# Side-chain replacements in a nanobody against RPAC2

The target is the probable DNA-directed RNA polymerases I and III subunit RPAC2 from Aphidomorpha.

Target sequence: MAELQDDEDIGPSELDRTFIFEDEGHTLGSLITYVLESFPETDFCAYSIRHPSENKMYLRLKVKEGNTVEDVFKHGIQELNKMLNHVKKTFKKSISAYEENTSTA

Starting nanobody, numbered sequentially along the chain: QVQLVESGGGLVQAGGSLRLSCGASGTIIDILVTGWYRQASGKQRELVASILITGSTGYADSVKGRFTISRDNAKNTVYLQMNSLKPEDTAVYYCKAVDLSDSGVSDYWGQGTQVTVSS

Structure prediction before any mutation:
């Protein structure tokens, strides 16, 4: 269990961590990386697929002092969820507009 | 292919204001993230402000309260309002956009616009 602020020194695991995603690849990797990179609290973020047959995606996140990787990561996931919901609504709206314009007798 | 064009840079006295624009053109499905970055001479490029498709914004500590990022979806344009400018804000300002297309997620950078703040 990660315990933040057990002492005055914020250790590397609180500021620098690698997360492992099962059965994920470049699509989630690139999306979450772009979202996390957009946060001023992020020092470094990158993803990798070490062995494609492994079906794992590794995400390294470093955050600036005054933050924790857990909080920034959770914020990143929340923002990604909102972003995907926004895209889904836009797609449904476009499909409805197309169907109206291709009316049949 | 998205193309980004920055404008609005220039020379301004300390305490002044400038408004940067980042216009996007080309085949655009959804711009997921737009960020303003700056690079002062001899320094690394740093994130200044960001805005996500959801409307969420973020600001570097050095510009909080002075800079405001905003978006006009009808024009596919993102703005950076820079108030209370300081000589330390002198840099080339770049916009970056992350776009979702049928070929995946990609980022694009503008060519930059110079901002010079004289003391």
């Amino acid at each position: 269990m990660a315990e933040l602020q057990d002492d005055e020194d914020i250790g590397p695991s609180e500021l620098d961590r690698t997360f492992i995603f099962e059965d994920e690849g470049h699509t989630l990797g690139s999306l979450i990386t772009y979202v996390l990179e957009s946060f001023p609290e992020t020092d470094f973020c990158a993803y990798s697929i070490r062995h494609p047959s492994e079906n794992k995606m590794y995400l390294r996140l470093k955050v600036k002092e005054g933050n924790t990787v857990e909080d920034v990561f959770k914020h990143g996931i929340q923002e990604l969820n909102k972003m995907l919901n926004h895209v889904k609504k836009t797609f449904k709206k476009s499909i409805s507009a197309y169907e109206e314009n291709t009316s049949t007798a | 292919q998205v193309q980004l064009v920055e404008s609005g840079g220039g020379l301004v006295q300390a305490g002044g204001s400038l408004r940067l624009s980042c216009g996007a053109s080309g085949t655009i499905i959804d711009i997921l993230v737009t960020g303003w970055y700056r690079q002062a001479s001899g320094k690394q490029r740093e994130l200044v402000a960001s805005i996500l498709i959801t409307g969420s914004t973020g600001y570097a500590d050095s510009v909080k309260g002075r800079f405001t990022i905003s978006r006009d979806n009808a024009k596919n344009t993102v703005y950076l309002q820079m108030n209370s400018l300081k000589p330390e804000d002198t840099a080339v300002y770049y916009c970056k956009a992350v776009d979702l297309s049928d070929s995946g997620v990609s980022d694009y950078w503008g060519q930059g616009t110079q901002v010079t703040v004289s003391s």

All structures and binding changes are computed predictions, not laboratory measurements.

## Serine in place of Leu52

In the starting binder, Leu52 of CDR2 rests against the target's Glu79 and Met83. The serine variant's predicted binding is far weaker, so the starting design remains the running best. No reliable pose emerges, but a small polar side chain probably leaves a hydrophobic patch uncovered.

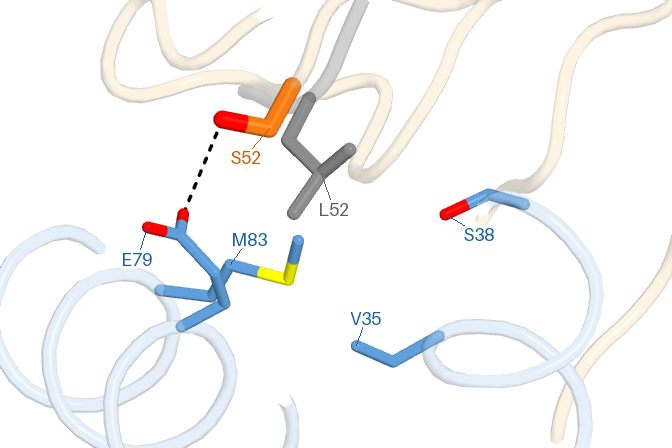
Serine (orange) in place of Leu52 (gray), with target Val35, Ser38, Glu79 and Met83 (blue). Only one of the repeated predictions is pictured each time, with dashes for its possible hydrogen bonds; some don't hold up in repeat predictions, and the text doesn't count them.

## Asparagine in place of Ser50, isoleucine in place of Leu100

The binder's Ser50 (CDR2) hydrogen-bonds to the backbone of target Ser38, while its Leu100 (CDR3) grazes target Val87. This pair is flagged for a large predicted affinity loss and is dropped. The binder cannot be placed with confidence, and either replacement could be responsible.

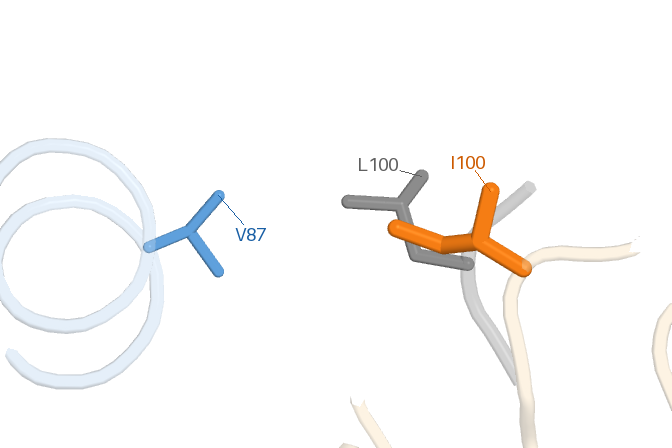
Isoleucine in place of Leu100, overlaid on the earlier pose beside target Val87.

## Leucine in place of Tyr59, tyrosine in place of Lys96

Tyr59 in CDR2 only brushes target Pro40, whereas Lys96 in CDR3 lies against target Tyr34 and forms a salt bridge with Glu37. This variant is predicted to bind far more weakly than the running best. Leucine stays marginal and tyrosine finds no stable contact, so losing the lysine's interactions is the likelier cause.

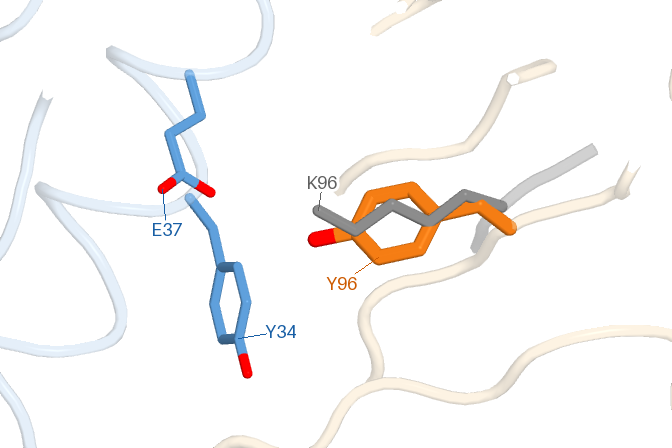
Tyrosine in place of Lys96, with target Tyr34 and Glu37.

## Tyrosine in place of Gly58

Gly58 in CDR2 makes only glancing contact with target Pro40. According to the structural model, tyrosine increases binding, and this variant becomes the running best. The new side chain meets the target's Phe39, Pro40, His75 and Glu79, hydrogen-bonding to the last two. It appears to fill vacant space, with its ring on a nonpolar loop and its hydroxyl near polar partners.

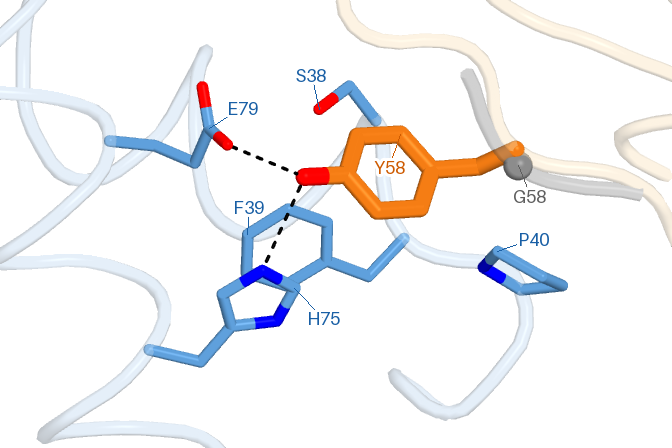
Tyrosine in place of Gly58, with target Phe39, Pro40, His75 and Glu79.

## Aspartate in place of Ser50

The binder's Ser50 sits against target Ser38, bonded to its backbone. With aspartate, computed binding falls far below that of the running best. No dependable pose results, though a larger, charged group is plausibly costly to bury so close to the target's backbone.

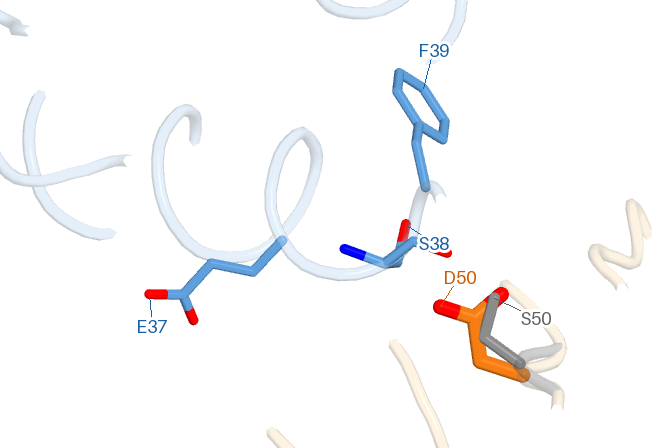
Aspartate in place of Ser50, overlaid on the earlier pose beside target Glu37, Ser38 and Phe39.

## Threonine in place of Ile28, alanine in place of Asp107

Ile28 in CDR1 has no lasting target contact, while Asp107 in CDR3 touches and hydrogen-bonds to target Tyr34. The prediction flags a large affinity loss, and the pair is discarded. Neither new residue engages the target, and the pose shifts: the binder's Leu32 and Leu52 leave target Met83 for Tyr34, and its Ile53 loses target His86. Alanine may remove an anchor, although its effect is not isolated.

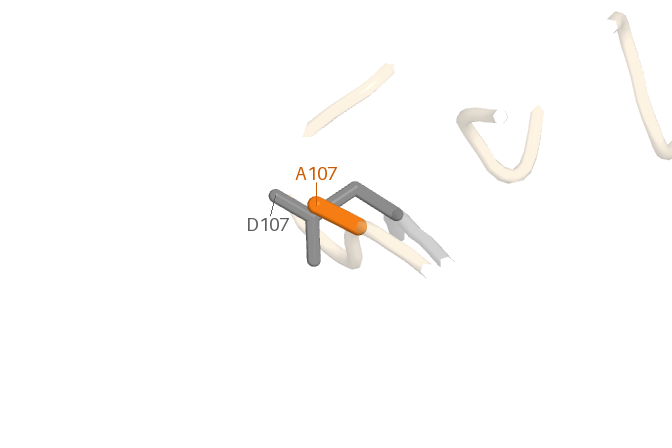
Alanine in place of Asp107, with the earlier binder overlaid and no target residue near enough to draw.

## Glutamate in place of Val105

Val105 in CDR3 nestles against Leu31 and Tyr34 on a target helix. This variant is expected to bind far more weakly than the running best. Glutamate ends up near target Glu37, and the binder again slides away from target Met83 and His86. Lost hydrophobic contact and repulsion between like charges probably both contribute.

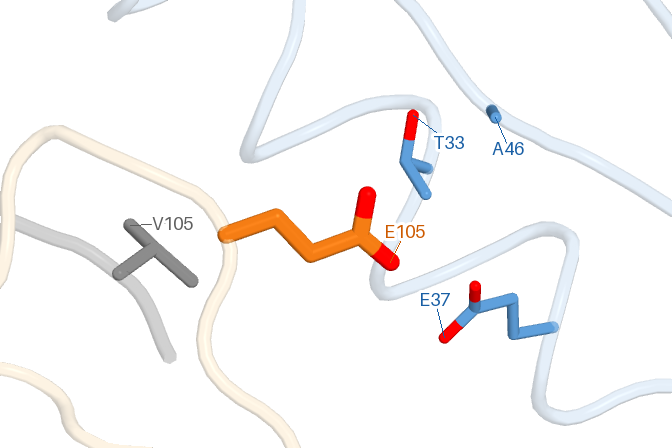
Glutamate in place of Val105, with the earlier binder overlaid, near target Thr33, Glu37 and Ala46.

## Isoleucine in place of Thr54, aspartate in place of Val105

Thr54 in CDR2 hydrogen-bonds to target Glu79 and touches Lys82 and Met83; the binder's Val105 covers target Leu31 and Tyr34. In the model, the pair sharply decreases binding and is not kept. There is no trustworthy pose. The glutamate result makes another acid at position 105 suspect, but isoleucine also removes a bonding hydroxyl.

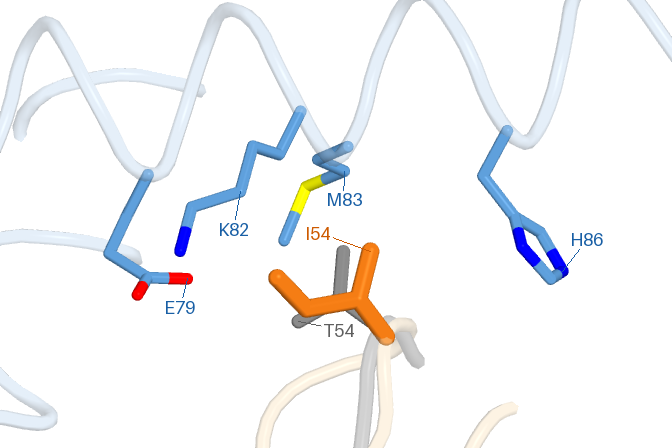
Isoleucine in place of Thr54, overlaid on the earlier pose beside target Glu79, Lys82, Met83 and His86.

## Methionine in place of both Leu52 and Tyr59

The binder's Leu52 contacts target Glu79 and Met83, and its Tyr59 skims target Pro40. This variant's predicted binding is on par with that of the running best, which stays unchanged. Met52 trades target Met83 for Phe39, while Met59 remains peripheral. Position 52 seems to accept another sizeable hydrophobic residue.

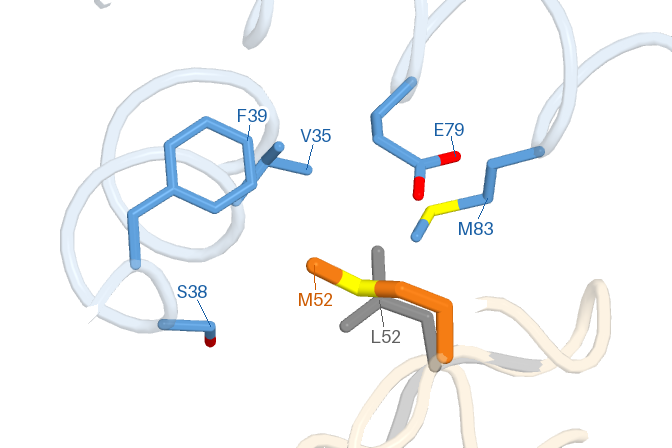
Methionine in place of Leu52, with target Phe39, Glu79 and Met83.

## Tyrosine in place of Ser50, threonine in place of Ser56

These CDR2 serines hydrogen-bond to the target, Ser50 to the Ser38 backbone and Ser56 to Glu79. A large affinity loss is predicted, and neither replacement is retained. The pose is too uncertain to assign contacts. Since threonine keeps a hydroxyl, crowding by the tyrosine is the more plausible explanation.

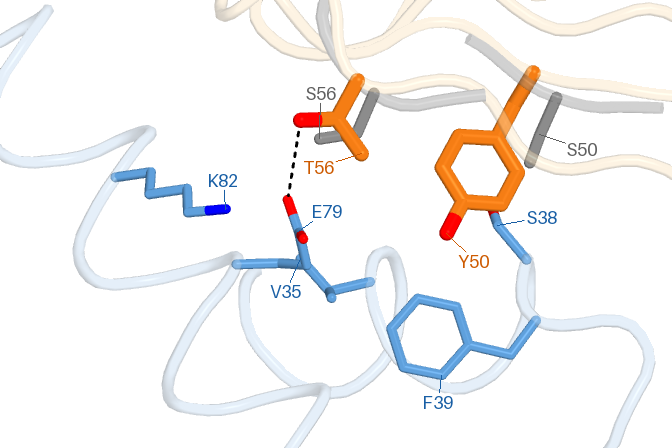
Tyrosine in place of Ser50 and threonine in place of Ser56, with target Ser38, Phe39, Glu79 and Lys82.

## Isoleucine in place of Val33, phenylalanine in place of Leu52

Val33 in CDR1 scarcely reaches target Ser38 and Met83, while the binder's Leu52 lies on target Glu79 and Met83. This variant is predicted to bind more strongly and becomes the running best, keeping Tyr58. Isoleucine contacts target Tyr34, Val35 and Ser38, and phenylalanine contacts Val35, Ser38, Phe39 and Glu79. The binder's Tyr58 loses its packing against target Glu79 but keeps that hydrogen bond. The larger side chains probably fit the helix more fully, though neither can be credited alone.

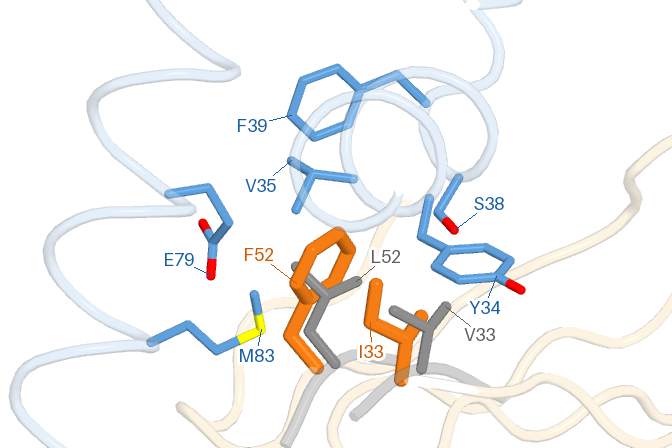
Isoleucine in place of Val33 and phenylalanine in place of Leu52, with target Tyr34, Val35, Ser38, Phe39 and Glu79.

## Histidine in place of Ser50

The binder's Ser50 still bonds to the backbone of target Ser38. According to the model, histidine decreases binding, so serine stays. The hydrogen bond survives, but the binder's Ile33 loses target Ser38, and its framework Leu47 loses target Phe39 and Pro40. The ring seems to hold its neighbors away from the surface.

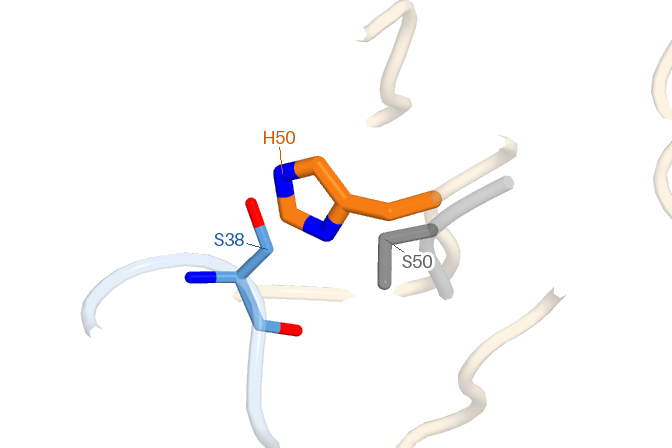
Histidine in place of Ser50, with target Ser38.

## Arginine in place of Thr57

Thr57 in CDR2 has no consistent contact with the target. The arginine variant's modelled binding is about level with that of the running best, which is retained. Arginine also finds no partner, suggesting that this position faces away from the interface.

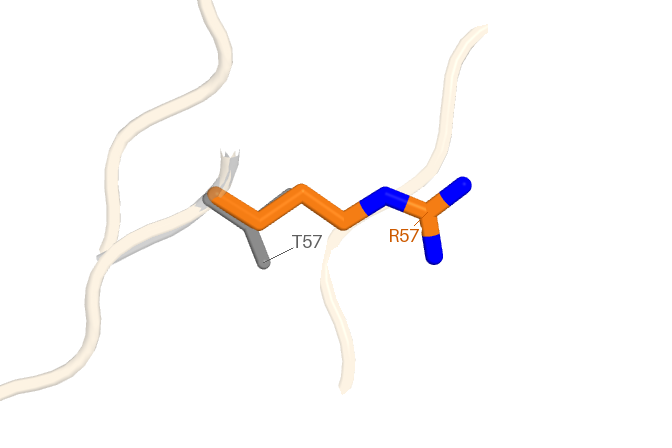
Arginine in place of Thr57, with no target residue near enough to draw.

## Aspartate in place of Tyr58

The binder's Tyr58 lies on target Phe39 and Pro40 and hydrogen-bonds to Glu79. Aspartate is flagged for a predicted affinity loss and is set aside. It still touches both loop residues but loses the hydrogen bond, and a new bond from the binder's Ser56 to target Lys82 apparently does not compensate. A short acid is probably a poor partner for target Glu79.

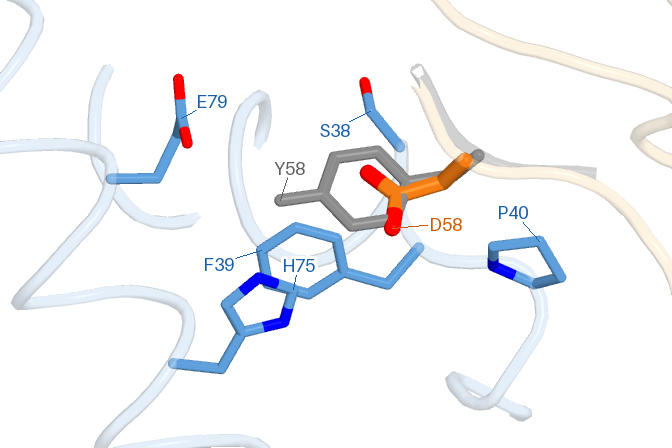
Aspartate in place of Tyr58, with target Phe39, Pro40, His75 and Glu79.

## Glycine in place of Asp30, proline in place of Asp107

Asp30 in CDR1 makes no persistent contact, while the binder's Asp107 meets target Tyr34 through packing and a backbone hydrogen bond. This variant is expected to bind about as strongly as the running best and is not adopted. Glycine stays unengaged, and proline keeps the packing without the bond. The binder's Val105 gains target Ser30, and its Ile33 loses target Ser38. Set beside the alanine variant, this suggests that contact matters more than charge at position 107.

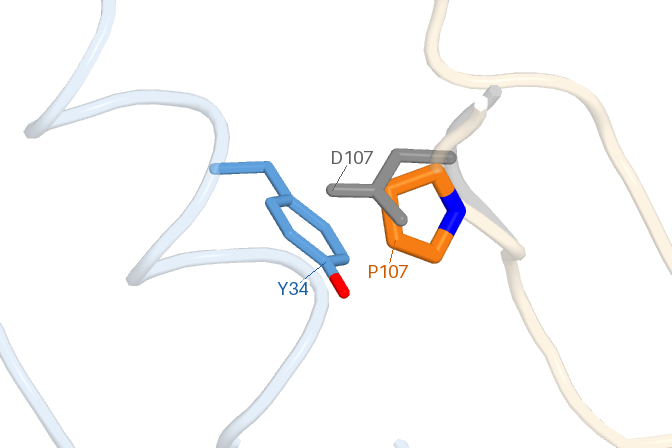
Proline in place of Asp107, with target Tyr34.

## Glycine in place of Asp30

The binder's Asp30, which has no stable target partner, is now replaced alone. In the model, binding is essentially unaffected, and the running best stands. Glycine makes no lasting contact, although the binder's Val105 again reaches target Ser30. This implies that the preceding proline is also roughly neutral.

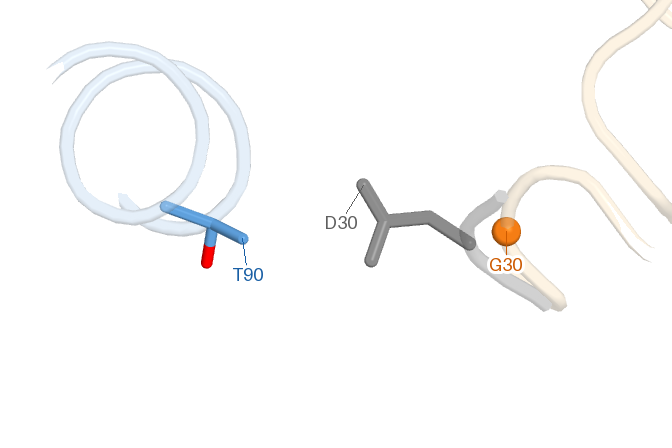
Glycine in place of Asp30, with target Thr90.

## Leucine in place of Ile33, tyrosine in place of Ser56

The binder's Ile33 contacts target Tyr34, Val35 and Ser38, and its Ser56 hydrogen-bonds to target Glu79. Predicted binding for this variant is far weaker than that of the running best. Leucine loses target Tyr34, and tyrosine lies against Glu79 and Lys82 without the hydrogen bond. Contact with target Met83 passes from the binder's Thr54 to its Phe52. Altered branching, the missing bond or both could explain the drop.

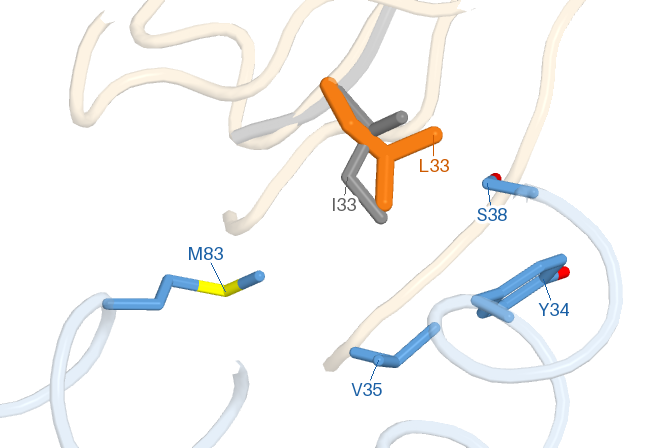
Leucine in place of Ile33, with target Tyr34, Val35, Ser38 and Met83.

## Final design and target preferences

The best design carries isoleucine in place of Val33, phenylalanine in place of Leu52 and tyrosine in place of Gly58. Its interface is confidently modelled, and its predicted binding is far stronger than that of the starting nanobody.

Final sequence: QVQLVESGGGLVQAGGSLRLSCGASGTIIDILITGWYRQASGKQRELVASIFITGSTYYADSVKGRFTISRDNAKNTVYLQMNSLKPEDTAVYYCKAVDLSDSGVSDYWGQGTQVTVSS

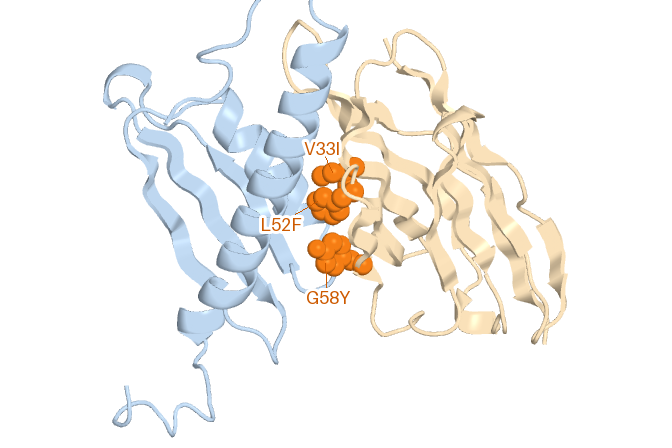
The final complex, with the target pale blue, the binder pale orange and the replaced side chains as orange spheres.

The predictions favor substantial hydrophobic side chains at binder positions 33 and 52, over the target surface around Val35, with isoleucine and phenylalanine the best pair tried. At position 58 they favor tyrosine, which covers target Phe39 and Pro40 and joins the binder's Thr54 and Ser56 in hydrogen-bonding to target Glu79. Around target Tyr34, they favor a nonpolar residue at binder position 105, a side chain at 107 that maintains contact, and lysine at 96 to pair with target Glu37.

Binder positions 30 and 57 appear tolerant of the replacements tried. The predictions argue against enlarging the binder's Ser50, placing a small polar residue at 52, or introducing acids at 58 and 105, where the target presents glutamates of its own.